Scientist: Which surface of the target does this binder cover?

Colleague: It lies across several strands of Imm1, an immunity protein from Actinomycetes, and reaches nearby loops and the C-terminal tail of the sequence used. The structures and binding effects are all predictions, so experiments might show something different.

Scientist: The target sequence is: MVLRAELRYRRDRIDRPDYLNSLEEVDTLIDELLASPANENLAQIIHLDRETIRLNIPGGRGTEIPDHEFQVGVDKELQVGVLLFIDRSGNFVTAGPANSRNAPEYYLAGHWSQFPDQVEISIDLVREAVKEFLASGGKRPACVSWKNQYPDD

The starting minibinder, 66 residues long, is: MRKITLEDAEKLRRAIKFGVKLSAVEEIVEIVETAKSNGNEEYAEIVDKAADYLKDRYGIEVKPLN

Predicted starting complex, target first:
Amino acid sequence: MVLRAELRYRRDRIDRPDYLNSLEEVDTLIDELLASPANENLAQIIHLDRETIRLNIPGGRGTEIPDHEFQVGVDKELQVGVLLFIDRSGNFVTAGPANSRNAPEYYLAGHWSQFPDQVEISIDLVREAVKEFLASGGKRPACVSWKNQYPDD
Amino acid sequence: MRKITLEDAEKLRRAIKFGVKLSAVEEIVEIVETAKSNGNEEYAEIVDKAADYLKDRYGIEVKPLN
């Protein structure tokens, strides 16, 4: 199995993504995110072995999007990060310790995102989870705890 | 032509803030298309942010309906 994932986090490269082709490159990515401006500290990763889904957009236009999304965020000052995994089964975020902060904010290529309370985990776990995602062919990593992103009403 | 409502604008704000479910991407696209087709200036800022979100996350460029 070829380890291939498409990677976006820099605002100036949204149309020209980077790629992850090895587990070693995951550590390079995390180091680069930690060194990045605060408004580029969340990355989108799409595994290229997974299928796309077709959207039915009004006006008869068809568009294909990935069947999943994996987001990886880091906070340099607190040395924590967050993971988001989306597929057909739902939207999931990491479950962090009860004493971690509320409603942390991350930026994907300058786009502000606010996460639920207590979602942040150690950078070591972030690295491990991204490596598992890449090696598994894009499955939701099992090495971290997950919870639903959308609270029940 | 339908103008987007406060409820539509809140859906866009929520999608940008919390992410969107895959099953709801088509609805978000429809709201942005409607606003662009009607020249809706009342919510122009959130519509522009949502359009950027769709482009950056999914590669979707939303254009006005003909």

We'll call the best binder so far the template. Does a mutant with Asp56→Tyr and Arg57→Glu gain or lose affinity against it?

Colleague: Neither, by prediction, so the template stays. In binder helix 3, Tyr56 loses the hydrogen bond to target His111 but packs against it and Ile14. Glu57 replaces a salt bridge to target Glu69 with a like-charge pairing, while gaining a hydrogen bond to target Gln71. These changes may cancel.

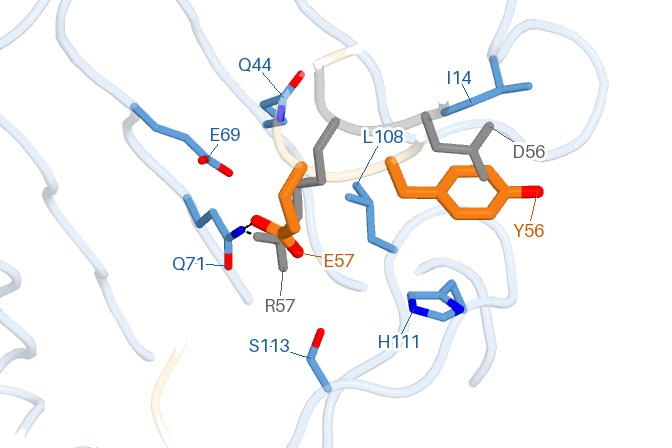
Asp56→Tyr and Arg57→Glu, with old side chains gray, new ones orange, and target residues including Glu69, Gln71 and His111 blue. Throughout, dashed lines are the polar contacts of just the one model drawn; the text counts only contacts that most of the models share.

Scientist: If the template acquires Val20→Pro, which way does binding move?

Colleague: Upward, the predictions say, and this becomes the template. The loop residue keeps its backbone hydrogen bond to target Asn91, and binder Tyr53 gains contact with target His111. Proline restricts the backbone, so it may hold the loop in a suitable shape.

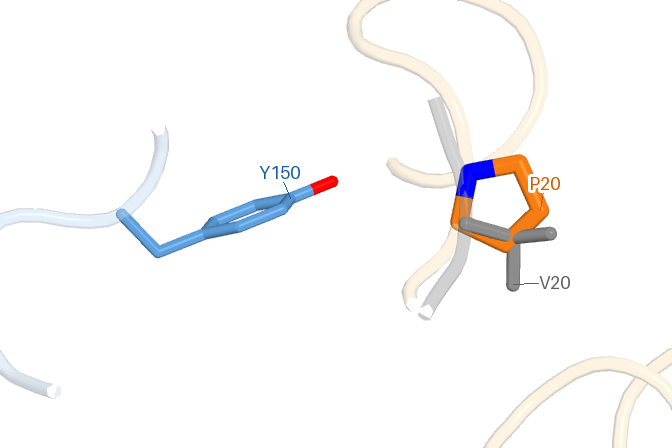
Val20→Pro beside target Tyr150.

Scientist: What's the binding outcome of Lys17→Leu, Val25→Tyr and Glu26→Gln?

Colleague: A large predicted reduction, with no reliable placement of the mutant. In the template, Lys17 in helix 1 meets target Trp112 and Gln114. In helix 2, Val25 touches target Ile65, and Glu26 touches target Leu55 and Asn56. Tyrosine may be too bulky there, but the three effects can't be separated.

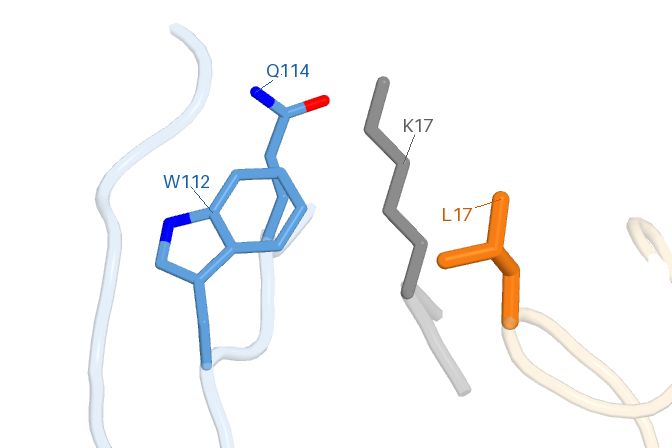
Lys17→Leu laid onto the template's pose, near target Trp112 and Gln114.

Scientist: How do Lys17→Arg, Arg57→Leu and Val62→Pro alter recognition of the target?

Colleague: Predicted recognition improves, and all three enter the template. Arg17 still lies against target Trp112 and Gln114, hydrogen bonding to the latter. Leu57 gives up the salt bridge to target Glu69 but stays against target Leu108, a suitably nonpolar partner. Pro62, in a loop, makes no lasting contact. Elsewhere, binder Arg14 gains a salt bridge to target Asp152. No single substitution can take the credit.

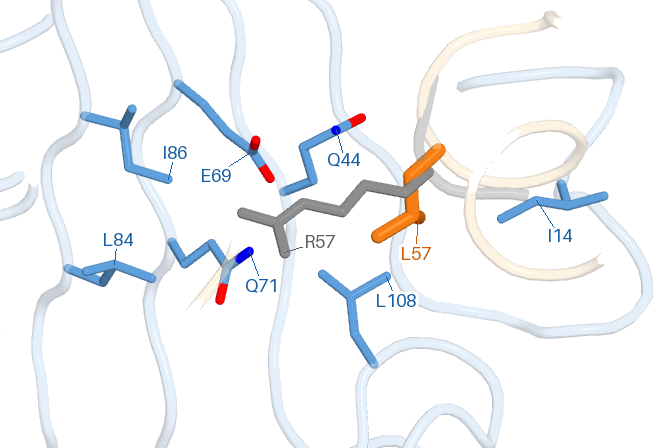
Arg57→Leu among target Gln44, Glu69 and Leu108.

Scientist: Would Phe18→Tyr be expected to raise or lower binding?

Colleague: Neither; predicted binding is about level, and the template stays. At the end of binder helix 1, either ring rests against target Gln149, Tyr150 and Pro151, and the added hydroxyl finds no evident partner.

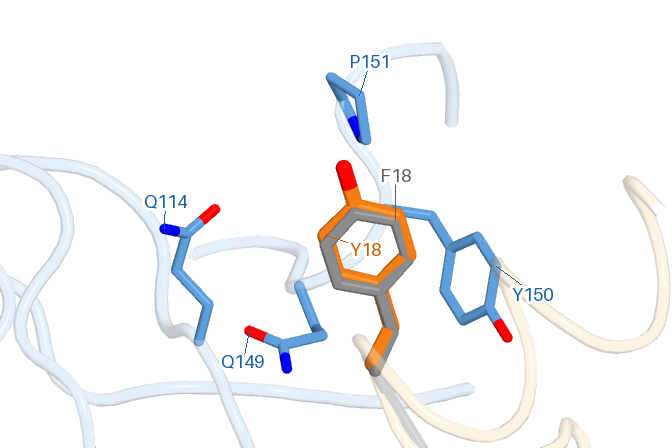
Phe18→Tyr beside target Gln149, Tyr150 and Pro151.

Scientist: Does the mutant combining Phe18→Tyr, Leu22→Lys and Glu26→Gln gain or lose affinity?

Colleague: It loses a great deal of predicted affinity, and its placement is uncertain. The template's Leu22, in helix 2, nestles against target Ile53, Asp67, Ile86 and Asp87. Since Phe18→Tyr alone is neutral, suspicion falls on putting a charge in that packed spot, altering binder Glu26, or both.

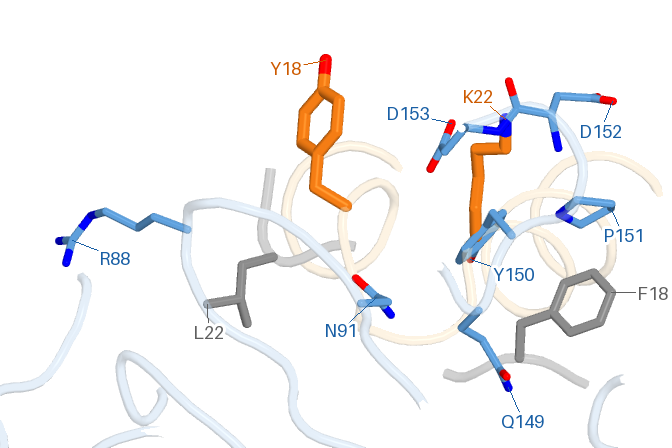
Phe18→Tyr and Leu22→Lys laid onto the template's pose, near target Arg88, Asn91 and Tyr150.

Scientist: Suppose the template takes Val25→Ile and Leu57→His. Where does binding go?

Colleague: Downward, by prediction. Ile25 keeps contact with target Leu55 but loses Ile65. His57 leaves target Leu108 and hydrogen bonds to Glu69, while binder Arg14 loses its salt bridge. The new polar contact may not repay these losses, though either substitution could be responsible.

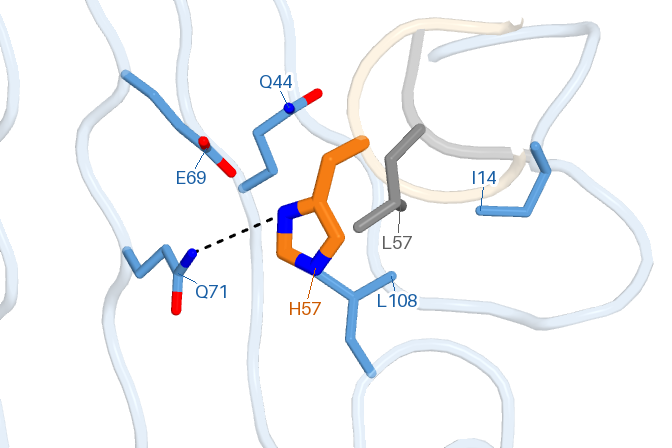
Leu57→His among target Gln44, Glu69 and Leu108.

Scientist: What's the outcome of Phe18→Tyr with Lys36→Leu?

Colleague: A predicted improvement, and both join the template. Tyr18 keeps phenylalanine's contacts with the target's tail. Because that substitution alone is neutral on the same template, Lys36→Leu seems to matter, by itself or in combination. Neither residue at binder position 36 steadily touches the target, so contacts don't explain the gain. Leucine might stabilise helix 2.

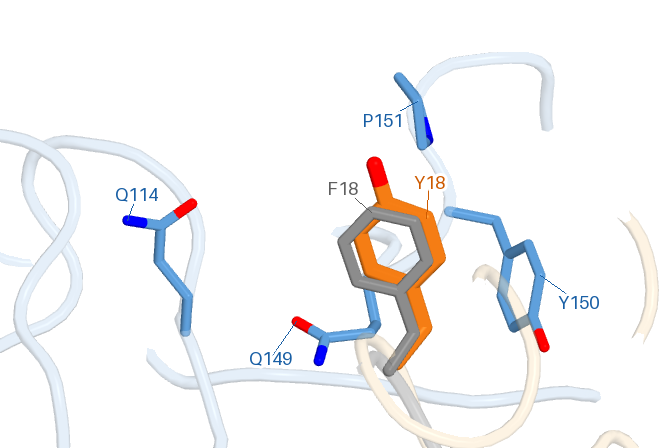
Phe18→Tyr with target Gln114, Gln149, Tyr150 and Pro151.

Scientist: How do Lys21→Glu and Glu26→Asp affect recognition?

Colleague: Modelled recognition worsens sharply. In the binder's loop, Glu21 still touches target Tyr150, but the reversed charge forfeits the salt bridge to target Asp153. The shorter Asp26 hardly reaches target Leu55 and Asn56 and loses the hydrogen bond to the latter's backbone. Both charge and reach may matter.

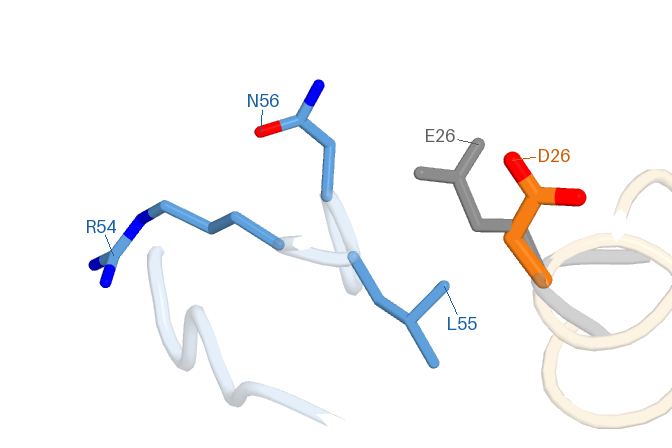
Glu26→Asp beside target Arg54, Leu55 and Asn56.

Scientist: Would Arg17→Gln, Lys21→Tyr and Leu22→Asn raise or lower binding?

Colleague: They are expected to lower it greatly, and no dependable pose emerges. They alter the binder's partner for target Gln114, remove the charge facing target Asp153, and put a polar group where leucine meets target Ile86. Any of these could contribute.

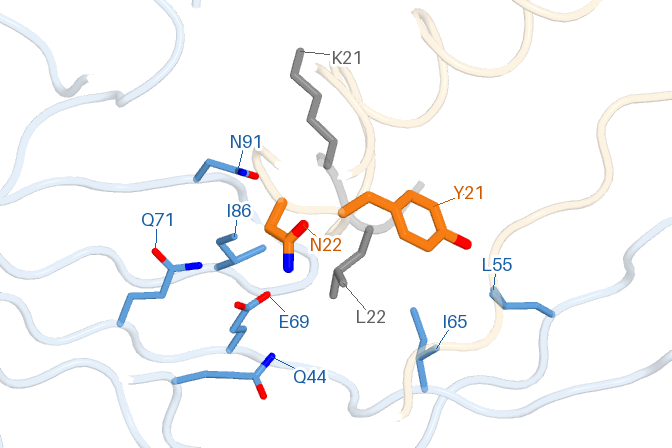
Leu22→Asn and Lys21→Tyr laid onto the template's pose, with target Ile65, Ile86 and Asn91.

Scientist: Is affinity gained or lost with Arg17→His, Glu26→Phe and Ile60→Ala?

Colleague: Much is lost in the prediction, and the binder's position is unclear. Phenylalanine's side chain can't reproduce Glu26's hydrogen bond to the backbone of target Asn56. Histidine may not reach target Gln114, and alanine offers less surface where the binder's loop meets target Thr63. Their shares are unknown.

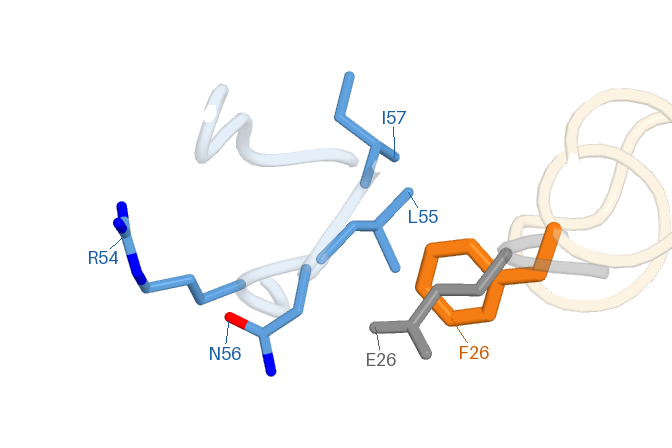
Glu26→Phe laid onto the template's pose, near target Leu55, Asn56 and Ile57.

Scientist: If the template acquires Tyr18→Phe and Asp56→Val, which way does binding move?

Colleague: Far downward, as computed. Val56 touches target Leu108 but loses aspartate's packing on target Ile14 and His111, along with the hydrogen bond to that histidine. Phe18 exchanges target Pro151 for Pro116. The two rings are interchangeable on an earlier template, so valine is the likelier cause. Tyr56, in the neutral mutant, also lacks the hydrogen bond but touches target Ile14 and His111, so lost packing may matter more.

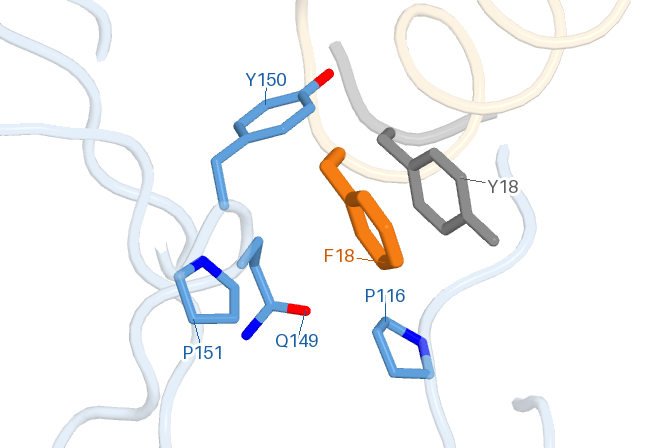
Tyr18→Phe among target Pro116, Gln149, Tyr150 and Pro151.

Scientist: What do Leu22→Val and Glu33→Lys do to binding?

Colleague: They bring a steep predicted reduction. The shorter Val22 loses target Asp67 and Ile86, touching Asp87 and Arg88. Further along binder helix 2, Lys33 loses the salt bridge to target Arg61. Its new contacts with target Ile57 and the Pro58 backbone apparently don't make up for the combined losses.

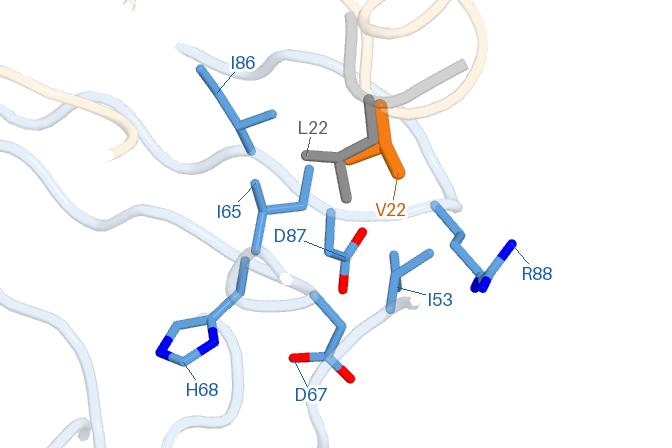
Leu22→Val among target Asp67, Ile86, Asp87 and Arg88.

Scientist: How does Ile16→Leu alter recognition?

Colleague: Predicted recognition becomes much worse. Ile16 only grazes target Trp112 and Ser113, and leucine grazes just Ser113, so direct contacts explain little. The different branching may shift binder helix 1: Arg17's hydrogen bond moves to the backbone of target Gln114, and Tyr18 loses target Pro151.

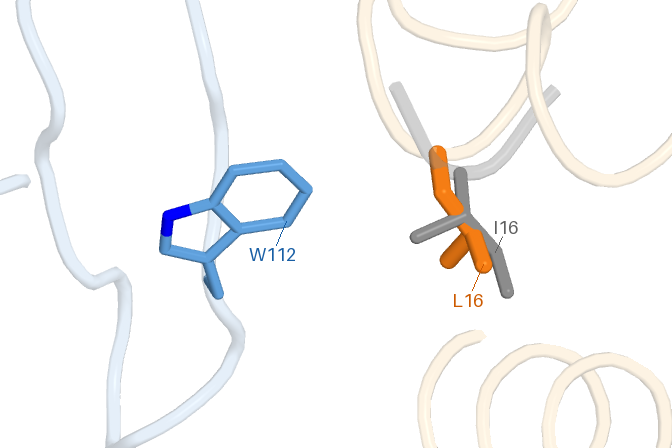
Ile16→Leu beside target Trp112.

Scientist: Should Arg14→Lys raise or lower binding?

Colleague: Lower it considerably, the predictions say. This helix 1 residue still touches target Tyr150, but its salt bridge to target Asp152 disappears, as does some packing by binder Tyr18 and Tyr53. Positive charge alone seems insufficient; arginine's reach and broad guanidinium group may be needed.

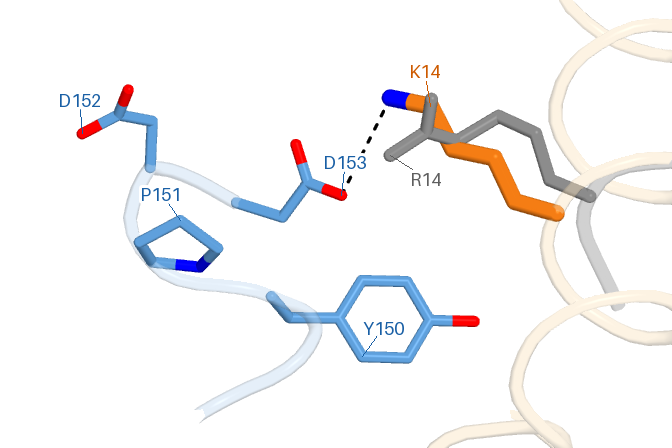
Arg14→Lys near target Tyr150 and Asp152.

Scientist: Does the mutant with Lys21→Met and Leu22→Met gain or lose affinity?

Colleague: Its computed affinity falls heavily, with no trustworthy pose. Met21 can't form a salt bridge with target Asp153. Met22 remains hydrophobic but may fit against target Ile86 less well than branched leucine. Neither substitution is isolated here.

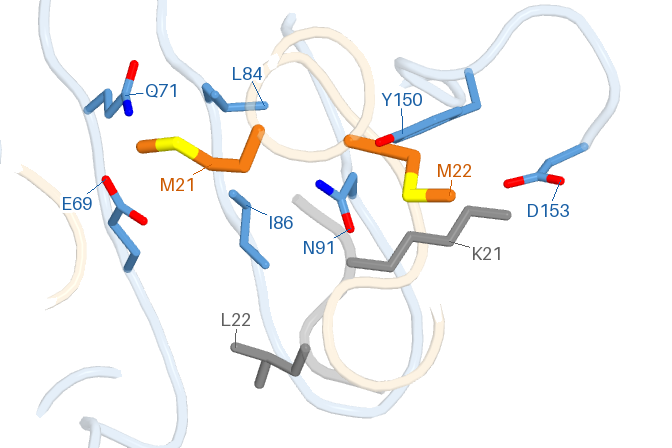
Lys21→Met and Leu22→Met laid onto the template's pose, with target Ile86, Tyr150 and Asp153.

Scientist: If the template takes Leu22→Ala and Val29→Ala, where does binding go?

Colleague: Strongly downward, by prediction, and the mutant can't be placed with confidence. Both substitutions trim the nonpolar face of binder helix 2, probably removing packing against target Ile86 and Ile57 respectively.

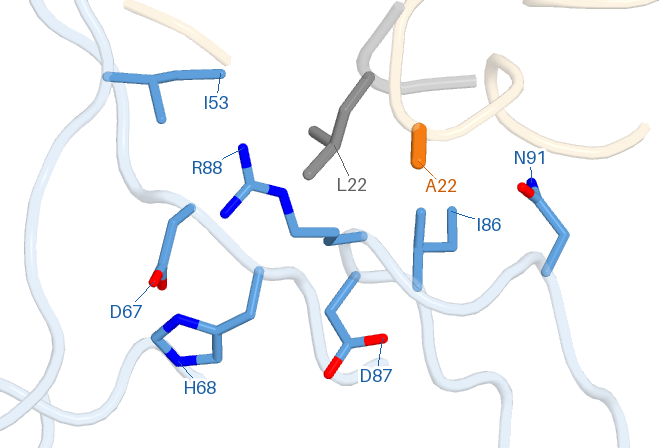
Leu22→Ala laid onto the template's pose, near target Asp67, Ile86 and Asp87.

Scientist: Which design is best overall?

Colleague: The template carrying Lys17→Arg, Phe18→Tyr, Val20→Pro, Lys36→Leu, Arg57→Leu and Val62→Pro. It is predicted to bind far better than the start, with a confidently modelled interface.

Its sequence is: MRKITLEDAEKLRRAIRYGPKLSAVEEIVEIVETALSNGNEEYAEIVDKAADYLKDLYGIEPKPLN

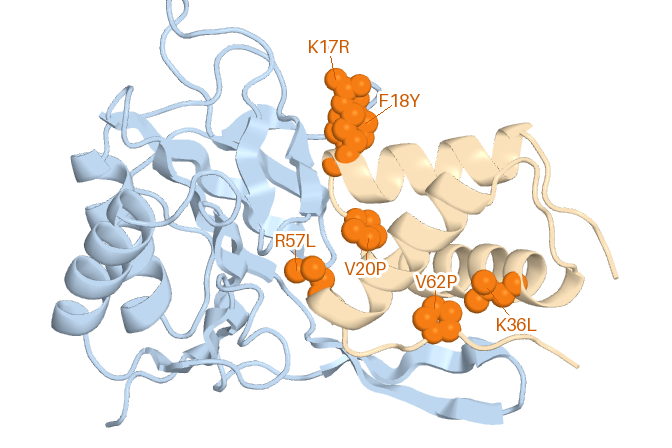
The final complex, with the target pale blue, the binder pale orange, and side chains that differ from the start as orange spheres.

Scientist: So what does this target want from a binder?

Colleague: At the target's acidic tail, the predictions favor binder Arg14 and Lys21, paired with target Asp152 and Asp153, and an aromatic ring at binder position 18. Nearby on the binder, they favor Pro20 in the loop, Ile16 despite its scant contact, and Arg17 facing target Gln114.

Along the target's strands, they favor a nonpolar face of binder Leu22, Val25 and Val29, with Glu26 reaching the backbone of target Asn56 and Glu33 pairing with target Arg61. In helix 3, they favor a residue 56 that stays against target His111, and Leu57 against target Leu108.

The clearest things to avoid are Arg14→Lys and Ile16→Leu, each conservative yet costly alone in the predictions. Every mutant replacing binder Lys21, Leu22 or Glu26 also fares far worse, though always with other substitutions present. The predictions thus favor preserving side-chain length and shape as well as charge.